# Nanobody mutations at the interface with a cupin domain protein

The target is a cupin domain-containing protein from Saliphagus.

Target sequence: MTDREPVVRRESEVEYEGVDAAAGLRKGVLVDETDGAPTFALRRFTLEAGAEVPKHTNEVEHEQYVLDGEYVVGIEGDEHEVSAGDSLLIPAGAVHWYRNEGDEQGAFLCAVPNGNDEIELVE

Starting nanobody, numbered sequentially rather than by an antibody scheme: QVKLEESGGGLVQAGRSLRLSCAASEHLFSLNVMGWFRQAPGKERESVAVITSIRDIASYADSVKGRFTISRDNAKKTLYLQMNSLKPEDTAVYYCAAGKEILSTDVSWGQGTQVTVSS

Structure prediction before any mutation:
Amino acid sequence: MTDREPVVRRESEVEYEGVDAAAGLRKGVLVDETDGAPTFALRRFTLEAGAEVPKHTNEVEHEQYVLDGEYVVGIEGDEHEVSAGDSLLIPAGAVHWYRNEGDEQGAFLCAVPNGNDEIELVE
Amino acid sequence: QVKLEESGGGLVQAGRSLRLSCAASEHLFSLNVMGWFRQAPGKERESVAVITSIRDIASYADSVKGRFTISRDNAKKTLYLQMNSLKPEDTAVYYCAAGKEILSTDVSWGQGTQVTVSS
């Protein structure tokens, strides 16, 4: 059985949605589990000028690559100015936030593990 | 059935307090993120307070910071919003929400509870 089919998603086919908890952040899922990717999802986000993502934690680590713009990421009390070409690891459980105080849009890729939704089914 | 059910809304005078409750199914309550959102007539729905269960990190909109407190009761699978020093500007339908992460766009929503603050 061949349930691992290749996927090439063209930029114009990506649907972007606003993130309800963060006004001014938009999310495009590039490839994920619904495409047959079993381990992690790749997402692209845009962060409008003046937008903020509130302080939060995640169950799993997030790996990010900055595609465009400049913005600030707070991680465990330290602030990091990031710009296009920078890479970040936000460890599982780390308190973090984002703030774009500039006048231009930022953008980043985000790889995130699929999580542990199916762990209780292991026999 | 999987659902979120808000309660505790009503009519209240400015300066007074209300506590909203959101009863959640076990599945939705186990998600990492829960929150309260509100929508005033003619306006877009906005985030009021969110909490992530990992380390119980809470965040608030600037307009409610210092007045509202979000909390969870794990035994009752219930999310709360304590709303103190209410203002007429807080008048809105308040929605309970749950998601896997703060960046989710696939959010589960309750039906909402009306809060009306009279001056």

All structures and binding effects are computational predictions, not experimental measurements.

## Trial 1

When p.Arg55His/p.Glu101Tyr is introduced into the starting binder, predicted binding is greatly weakened. Originally, Arg55 in CDR2 forms a salt bridge with target Glu76 and a hydrogen bond to the target's Gly93 backbone, while Glu101 in CDR3 pairs with target Lys27 and Arg43. The variant cannot be placed reliably, plausibly because both charges are gone. The starting design remains the current lead.

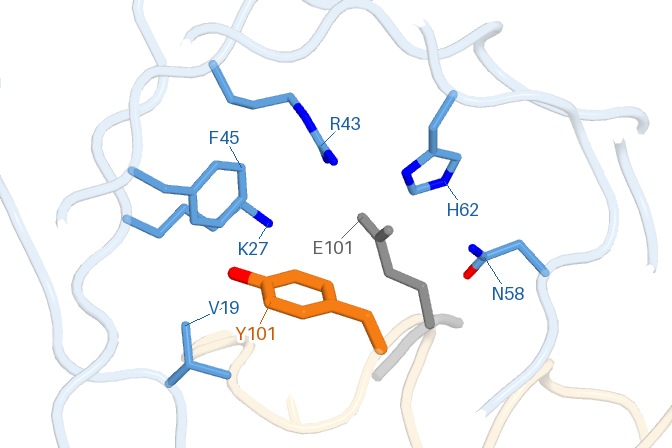
The p.Glu101Tyr mutation is overlaid on the earlier pose near target Lys27 and Arg43, with the old side chain gray, the new one orange and target residues blue. In every panel, a dashed line is a polar contact in that particular model; the text counts only contacts that most of the models share.

## Trial 2

Note that p.Ile102Phe/p.Leu103Met is expected to strengthen the complex. In CDR3, Phe102 keeps isoleucine's contacts with target Ala21, Pro54 and His56 and adds Val53. Met103 retains the backbone hydrogen bond to target Lys27 and the packing against Phe45, while reaching Val19, Leu25 and Tyr98. Fuller coverage of this hydrophobic surface probably helps, and both mutations enter the current lead.

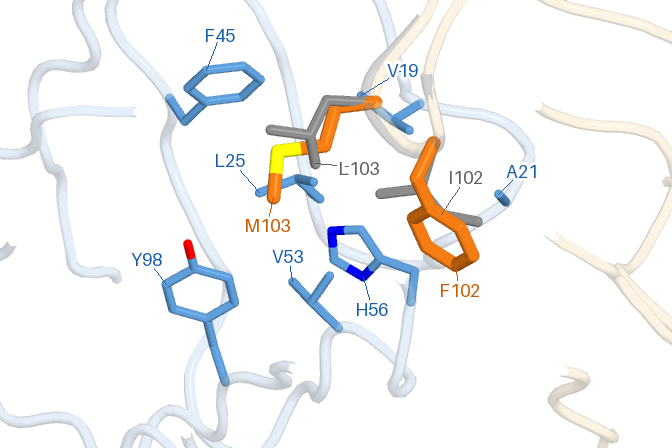
The p.Ile102Phe/p.Leu103Met side chains are shown with target Ala21, Leu25, Phe45 and Val53.

## Trial 3

In summary, p.Arg55Leu/p.Ile57Phe is a large predicted setback. Leucine cannot reproduce Arg55's salt bridge, and phenylalanine adds bulk where Ile57, also in CDR2, lies against target Lys55, Thr57 and Val95. No dependable binding geometry emerges, and either change could be responsible.

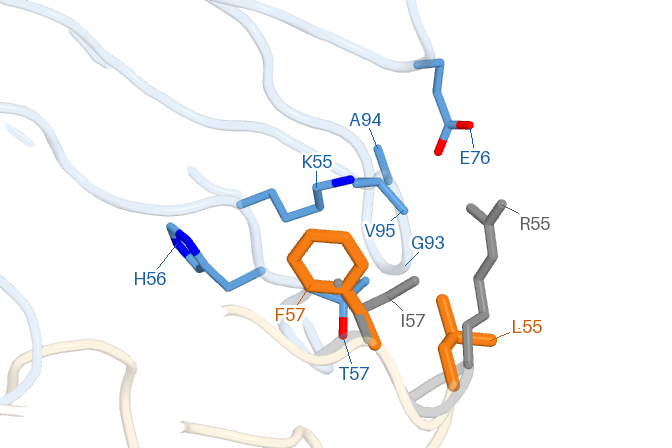
The p.Arg55Leu/p.Ile57Phe pair is overlaid on the earlier pose near target Thr57, Glu76 and Val95.

## Trial 4

When p.Asn32Arg/p.Glu101Tyr is introduced into the current lead, predicted binding falls sharply. Asn32 in CDR1 normally hydrogen-bonds to the backbone of target Thr57 and touches Glu59. Arginine is much longer, and tyrosine again removes the binder's acidic partner for target Lys27 and Arg43. The variant's placement is too uncertain to assign new contacts.

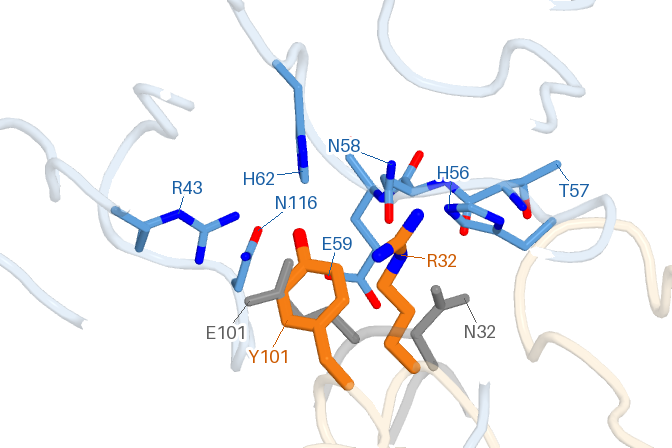
The p.Asn32Arg/p.Glu101Tyr pair is overlaid on the earlier pose near target Arg43, Thr57 and Glu59.

## Trial 5

Note that p.Thr52Ile/p.Val107Leu is expected to weaken the complex. Thr52 in CDR2 hydrogen-bonds to both the backbone and side chain of target Thr57. Isoleucine, lacking a hydroxyl, keeps only the packing against target His56. In CDR3, Leu107 rests on target Asp20, which valine only grazes, but this apparently does not compensate.

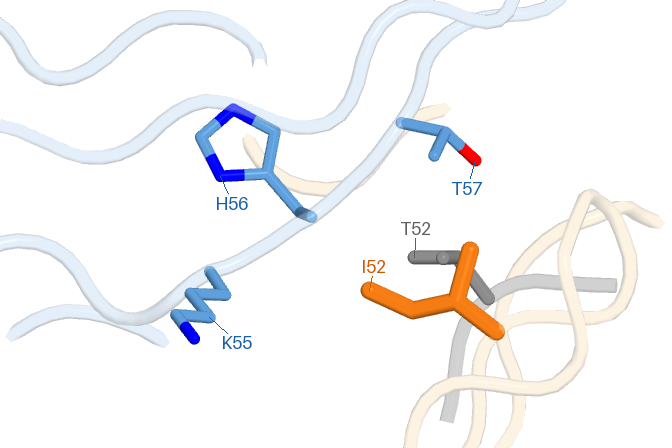
The p.Thr52Ile mutation is shown with target His56 and Thr57.

## Trial 6

For p.Ile57Trp/p.Ser59Arg, the prediction is a major setback. Ser59 in CDR2 hydrogen-bonds to the backbone of target Lys55, a residue that the binder's Ile57 also touches. Two large replacements may crowd this target loop, although the model settles on no reliable arrangement.

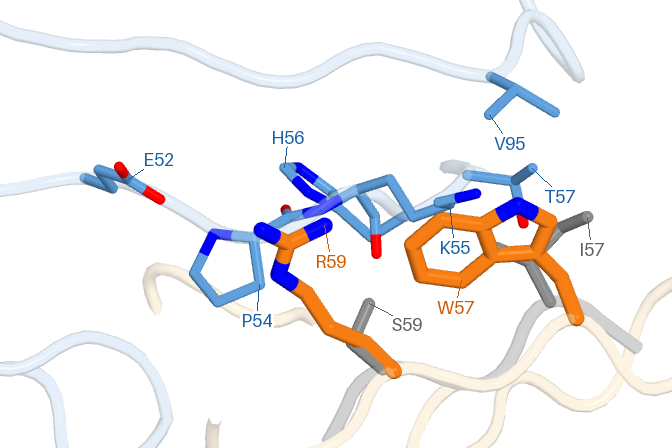
The p.Ile57Trp/p.Ser59Arg pair is overlaid on the earlier pose near target Lys55, Thr57 and Val95.

## Trial 7

With p.Ser59Val/p.Val107Leu in the current lead, modelled binding is much weaker. Val59 trades serine's hydrogen bond for packing against target Lys55, His56, Thr57 and Val95, while Leu107 packs against and hydrogen-bonds to target Asp20. The binder shifts, separating its framework Phe37 from target Asp20 and its Thr52 from the target's Thr57 backbone.

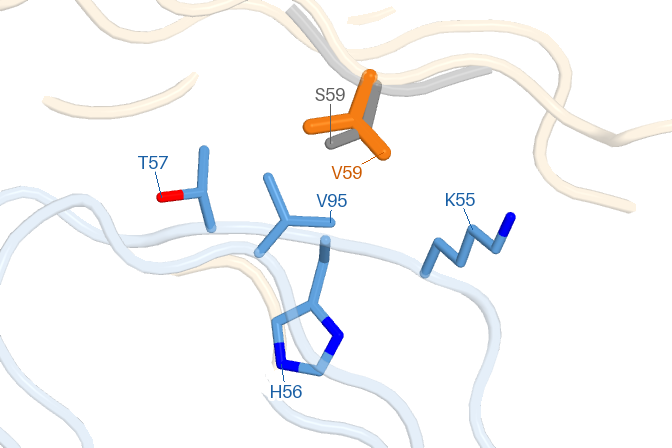
The p.Ser59Val mutation is shown near target Lys55 and Val95, with the old binder overlaid on the new pose.

## Trial 8

Note that p.Ser59Val/p.Ser104Ala is expected to weaken the complex severely. In CDR3, Ala104, like serine, only brushes target Val19, Asp20 and Lys27. Val59 packs as in trial 7, and the binder again shifts, losing the same Phe37 and Thr52 contacts. The repetition implicates valine, suggesting that Ser59 helps hold the binder in register.

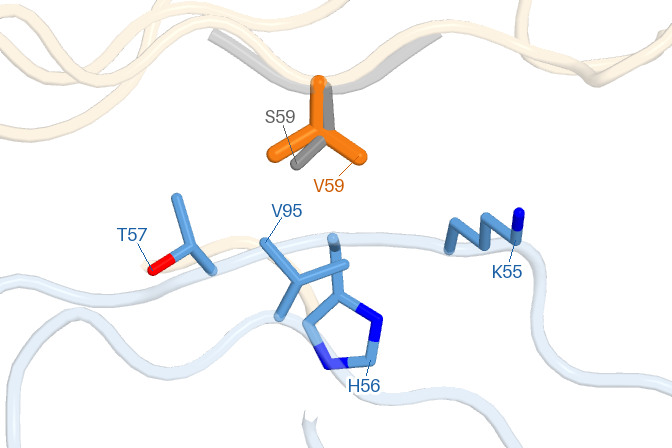
The p.Ser59Val mutation is shown near target His56 and Thr57, with the old binder overlaid on the new pose.

## Trial 9

In summary, p.Arg55His/p.Phe102Arg is a large predicted setback. The binder adopts a different pose: His55 meets target Glu70 and Glu81 instead of Glu76, and Arg102 pairs with target Glu79 while approaching the like-charged Arg99. A charge probably suits the original, largely nonpolar site of Phe102 poorly.

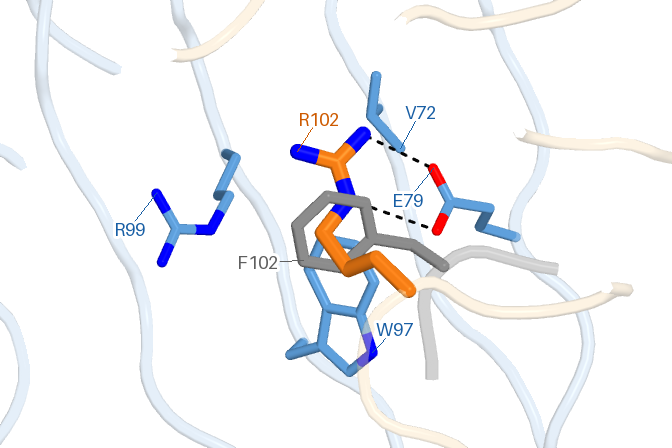
The p.Phe102Arg mutation is shown near target Glu79, Trp97 and Arg99, with the old binder overlaid on the new pose.

## Trial 10

When p.Thr52Asn/p.Phe102Val is introduced, predicted binding is greatly reduced. Asparagine may lack the geometry for threonine's hydrogen bonds to target Thr57, and valine offers less surface to target Ala21, Pro54 and His56. Without a trustworthy pose, both explanations are tentative.

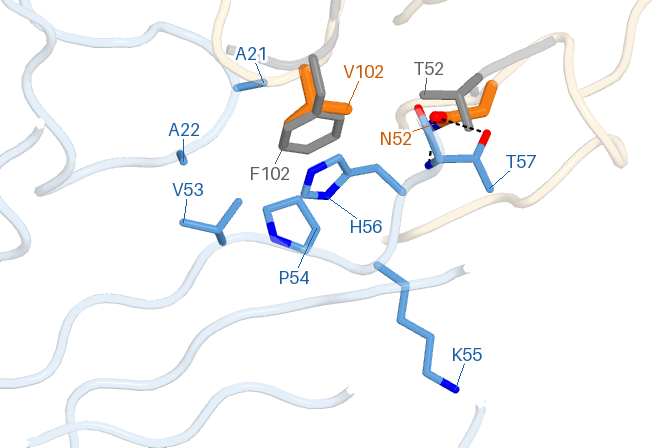
The p.Thr52Asn/p.Phe102Val pair is shown with target Ala21, Pro54, His56 and Thr57.

## Trial 11

Note that p.Arg55Asp/p.Phe102Leu is expected to weaken the complex greatly. Asp55 makes no stable target contact and reverses the charge that complements target Glu76. Leu102 loses target Val53 but keeps Ala21, Pro54 and His56, so the charge reversal is the likelier cause.

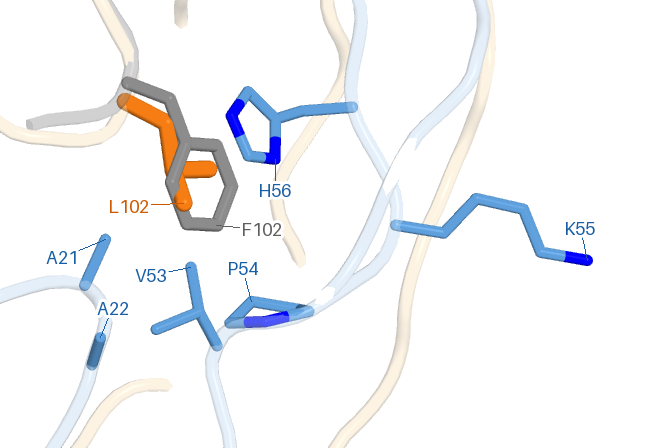
The p.Phe102Leu mutation is shown with target Ala21, Val53, Pro54 and His56.

## Trial 12

For p.Gly99Met/p.Lys100Pro, the prediction is an improvement. In CDR3, Pro100 exchanges lysine's salt bridge with target Asp117 for packing along Asp117, Glu118 and Ile119. The binder's Asp106 gains contacts with that stretch, though its Glu101 loses target Lys27. Neither glycine nor methionine at position 99 steadily touches the target, but replacing glycine and adding proline may stiffen the loop. Both mutations join the current lead.

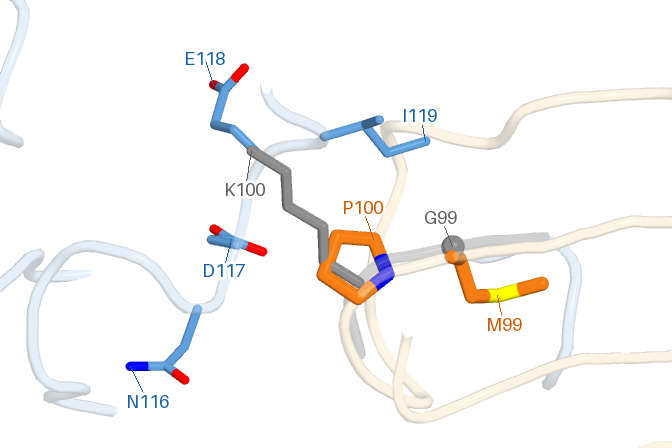
The p.Gly99Met/p.Lys100Pro pair is shown with target Asp117, Glu118 and Ile119.

## Trial 13

When p.Asn32His/p.Ser59Tyr is introduced into the current lead, predicted binding drops steeply. His32 has no lasting target contact, and Tyr59 merely leans on target Pro54. The hydrogen bonds from these positions to the target's Thr57 and Lys55 backbones both disappear, which probably explains the loss.

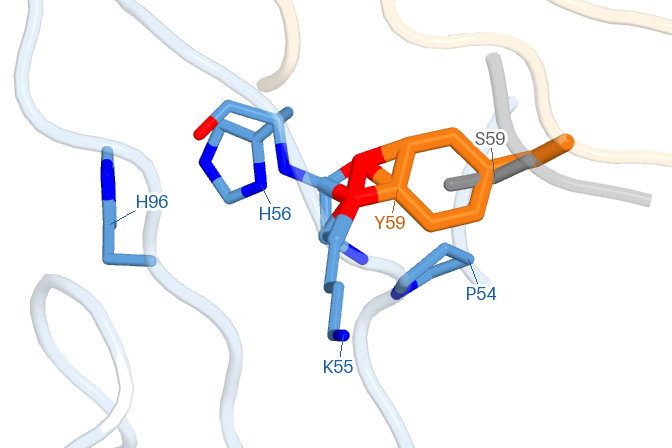
The p.Ser59Tyr mutation is shown with target Pro54, Lys55 and His56.

## Trial 14

Note that p.Val50Ile/p.Thr52Asp is expected to weaken the complex. In CDR2, Ile50 packs against target Ala21, which valine scarcely reaches. Asp52 preserves the hydrogen bonds to target Thr57 but loses the packing on His56, and the binder's Asn32 and Ile54 lose their own bonds to that threonine. Hydrogen bonding at position 52 thus seems insufficient without a good fit.

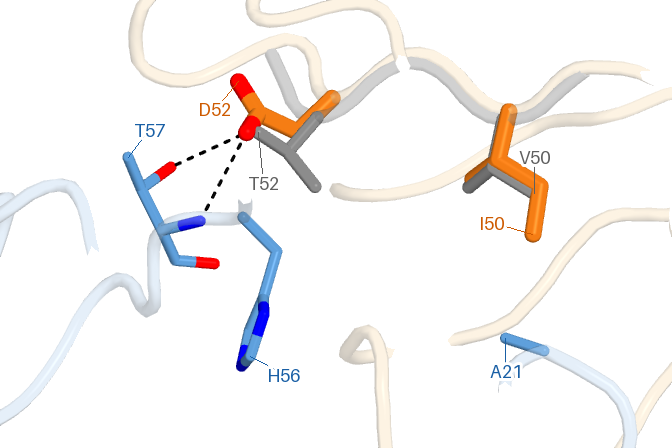
The p.Val50Ile/p.Thr52Asp pair is shown with target Ala21, His56 and Thr57.

## Trial 15

In summary, p.Phe102Leu/p.Ser108Asp is a predicted improvement. Leu102 gives up target Val53 but holds Ala21, Pro54 and His56. In CDR3, Asp108 loses serine's faint contact with target Ile119. Elsewhere, the binder's Glu101 regains target Lys27 and its Val107 meets target Asp20, while its His27 leaves the target's C-terminal end. The mutated residues' own contacts do not explain the gain, but leucine's acceptance here further implicates Asp55 in trial 11. Both mutations enter the current lead.

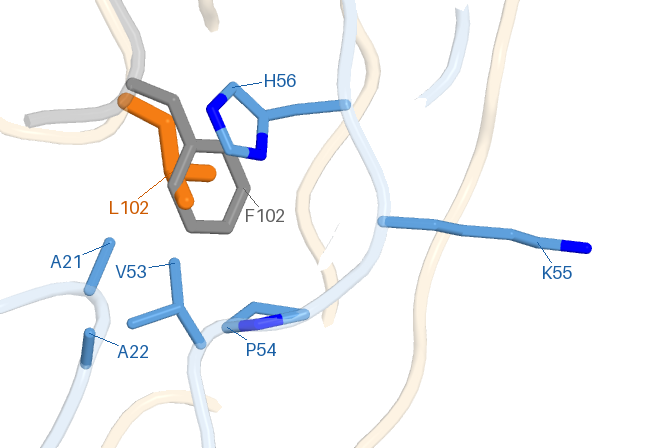
The p.Phe102Leu mutation is shown with target Ala21, Val53, Pro54 and His56.

## Trial 16

With p.Leu102Tyr/p.Thr105Ile introduced, modelled binding is far weaker. Tyr102 adds hydrogen bonds with target Ala21 and Asn58 and reaches Val53, but leaves Pro54. In CDR3, Ile105 keeps threonine's contacts with target Glu17 and Lys27 but loses Val19. Burying tyrosine's hydroxyl may be costly, though the contacts hardly account for so large a loss.

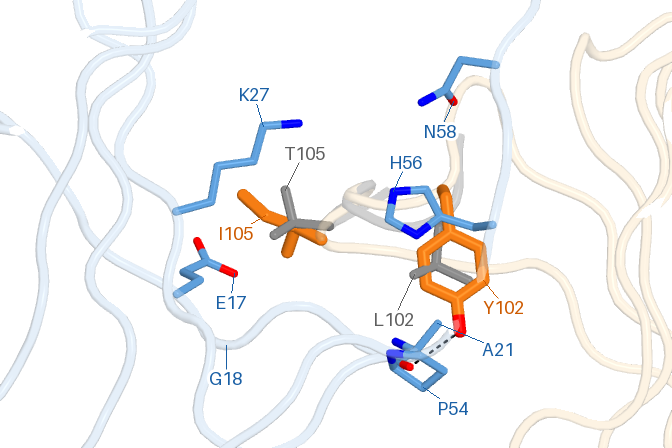
The p.Leu102Tyr/p.Thr105Ile pair is shown with target Glu17, Ala21, Lys27 and His56.

## Trial 17

Note that p.Arg55Ser/p.Ser104Met is expected to weaken the complex sharply. Ser55 lacks the reach and charge to pair with target Glu76, and Met104 adds bulk near target Val19, Asp20 and Lys27. The variant has no well-defined position on the target.

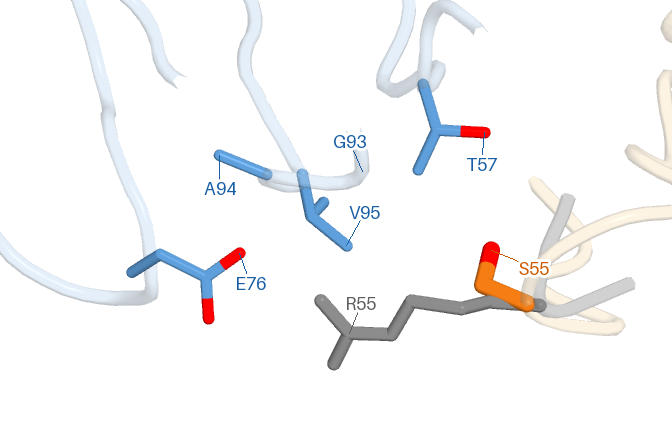
The p.Arg55Ser mutation is shown with target Thr57, Glu76 and Gly93.

## Trial 18

For p.Asn32Arg/p.Ile57Phe, the prediction is a large setback. Arg32 forms a salt bridge with target Glu59 and hydrogen bonds to the Asn116 and Glu118 backbones, but abandons target Thr57. Phe57 keeps target Lys55 and Val95, yet both it and the binder's Arg55 lose their packing on that threonine. The new contacts apparently cannot replace this grip.

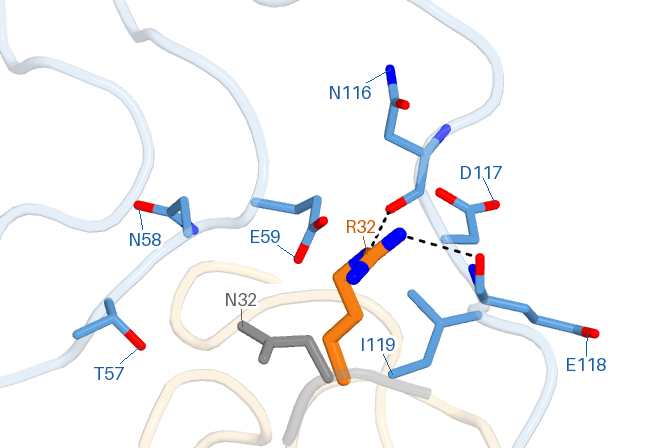
The p.Asn32Arg mutation is shown with target Thr57, Glu59, Asn116 and Glu118.

## The final design

The best design comes from trial 15 and carries p.Gly99Met/p.Lys100Pro/p.Ile102Leu/p.Leu103Met/p.Ser108Asp, all in CDR3. Its interface is modelled with confidence, and it is predicted to bind far better than the starting nanobody.

Final sequence: QVKLEESGGGLVQAGRSLRLSCAASEHLFSLNVMGWFRQAPGKERESVAVITSIRDIASYADSVKGRFTISRDNAKKTLYLQMNSLKPEDTAVYYCAAMPELMSTDVDWGQGTQVTVSS

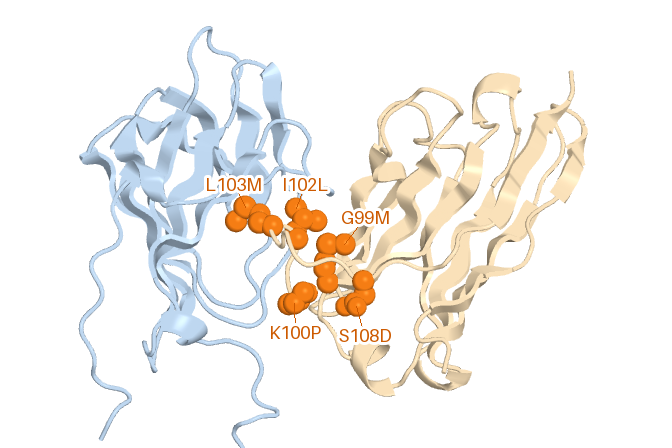
The final complex is shown with the target pale blue, the binder pale orange and side chains that differ from the start as orange spheres.

## What the target wants from a binder

Because mutations come in pairs, individual preferences are inferences. Along the target's Lys55 to Glu59 loop, the predictions favor compact hydrogen-bonding binder residues at Asn32, Thr52 and Ser59, with aliphatic packing from Ile54 and Ile57. They also favor complementary charges: binder Arg55 opposite target Glu76, and binder Glu101 opposite target Lys27 and Arg43.

In CDR3, the predictions favor leucine or phenylalanine at position 102, against target Ala21, Pro54 and His56, and methionine at 103, against target Leu25 and Phe45. Binder Thr105 covers target Glu17, Val19 and Lys27, while Phe37, Val107 and Trp109 surround target Asp20. Met99, Pro100 and Asp108 accompany predicted gains without being prominent contacts in the final model.

The predictions disfavor removing either charged anchor, placing aromatics at binder position 57, enlarging Asn32 or Ser59, and putting arginine, tyrosine or valine at 102. Above all, they favor preserving the contacts around target Thr57 over adding new ones at their expense.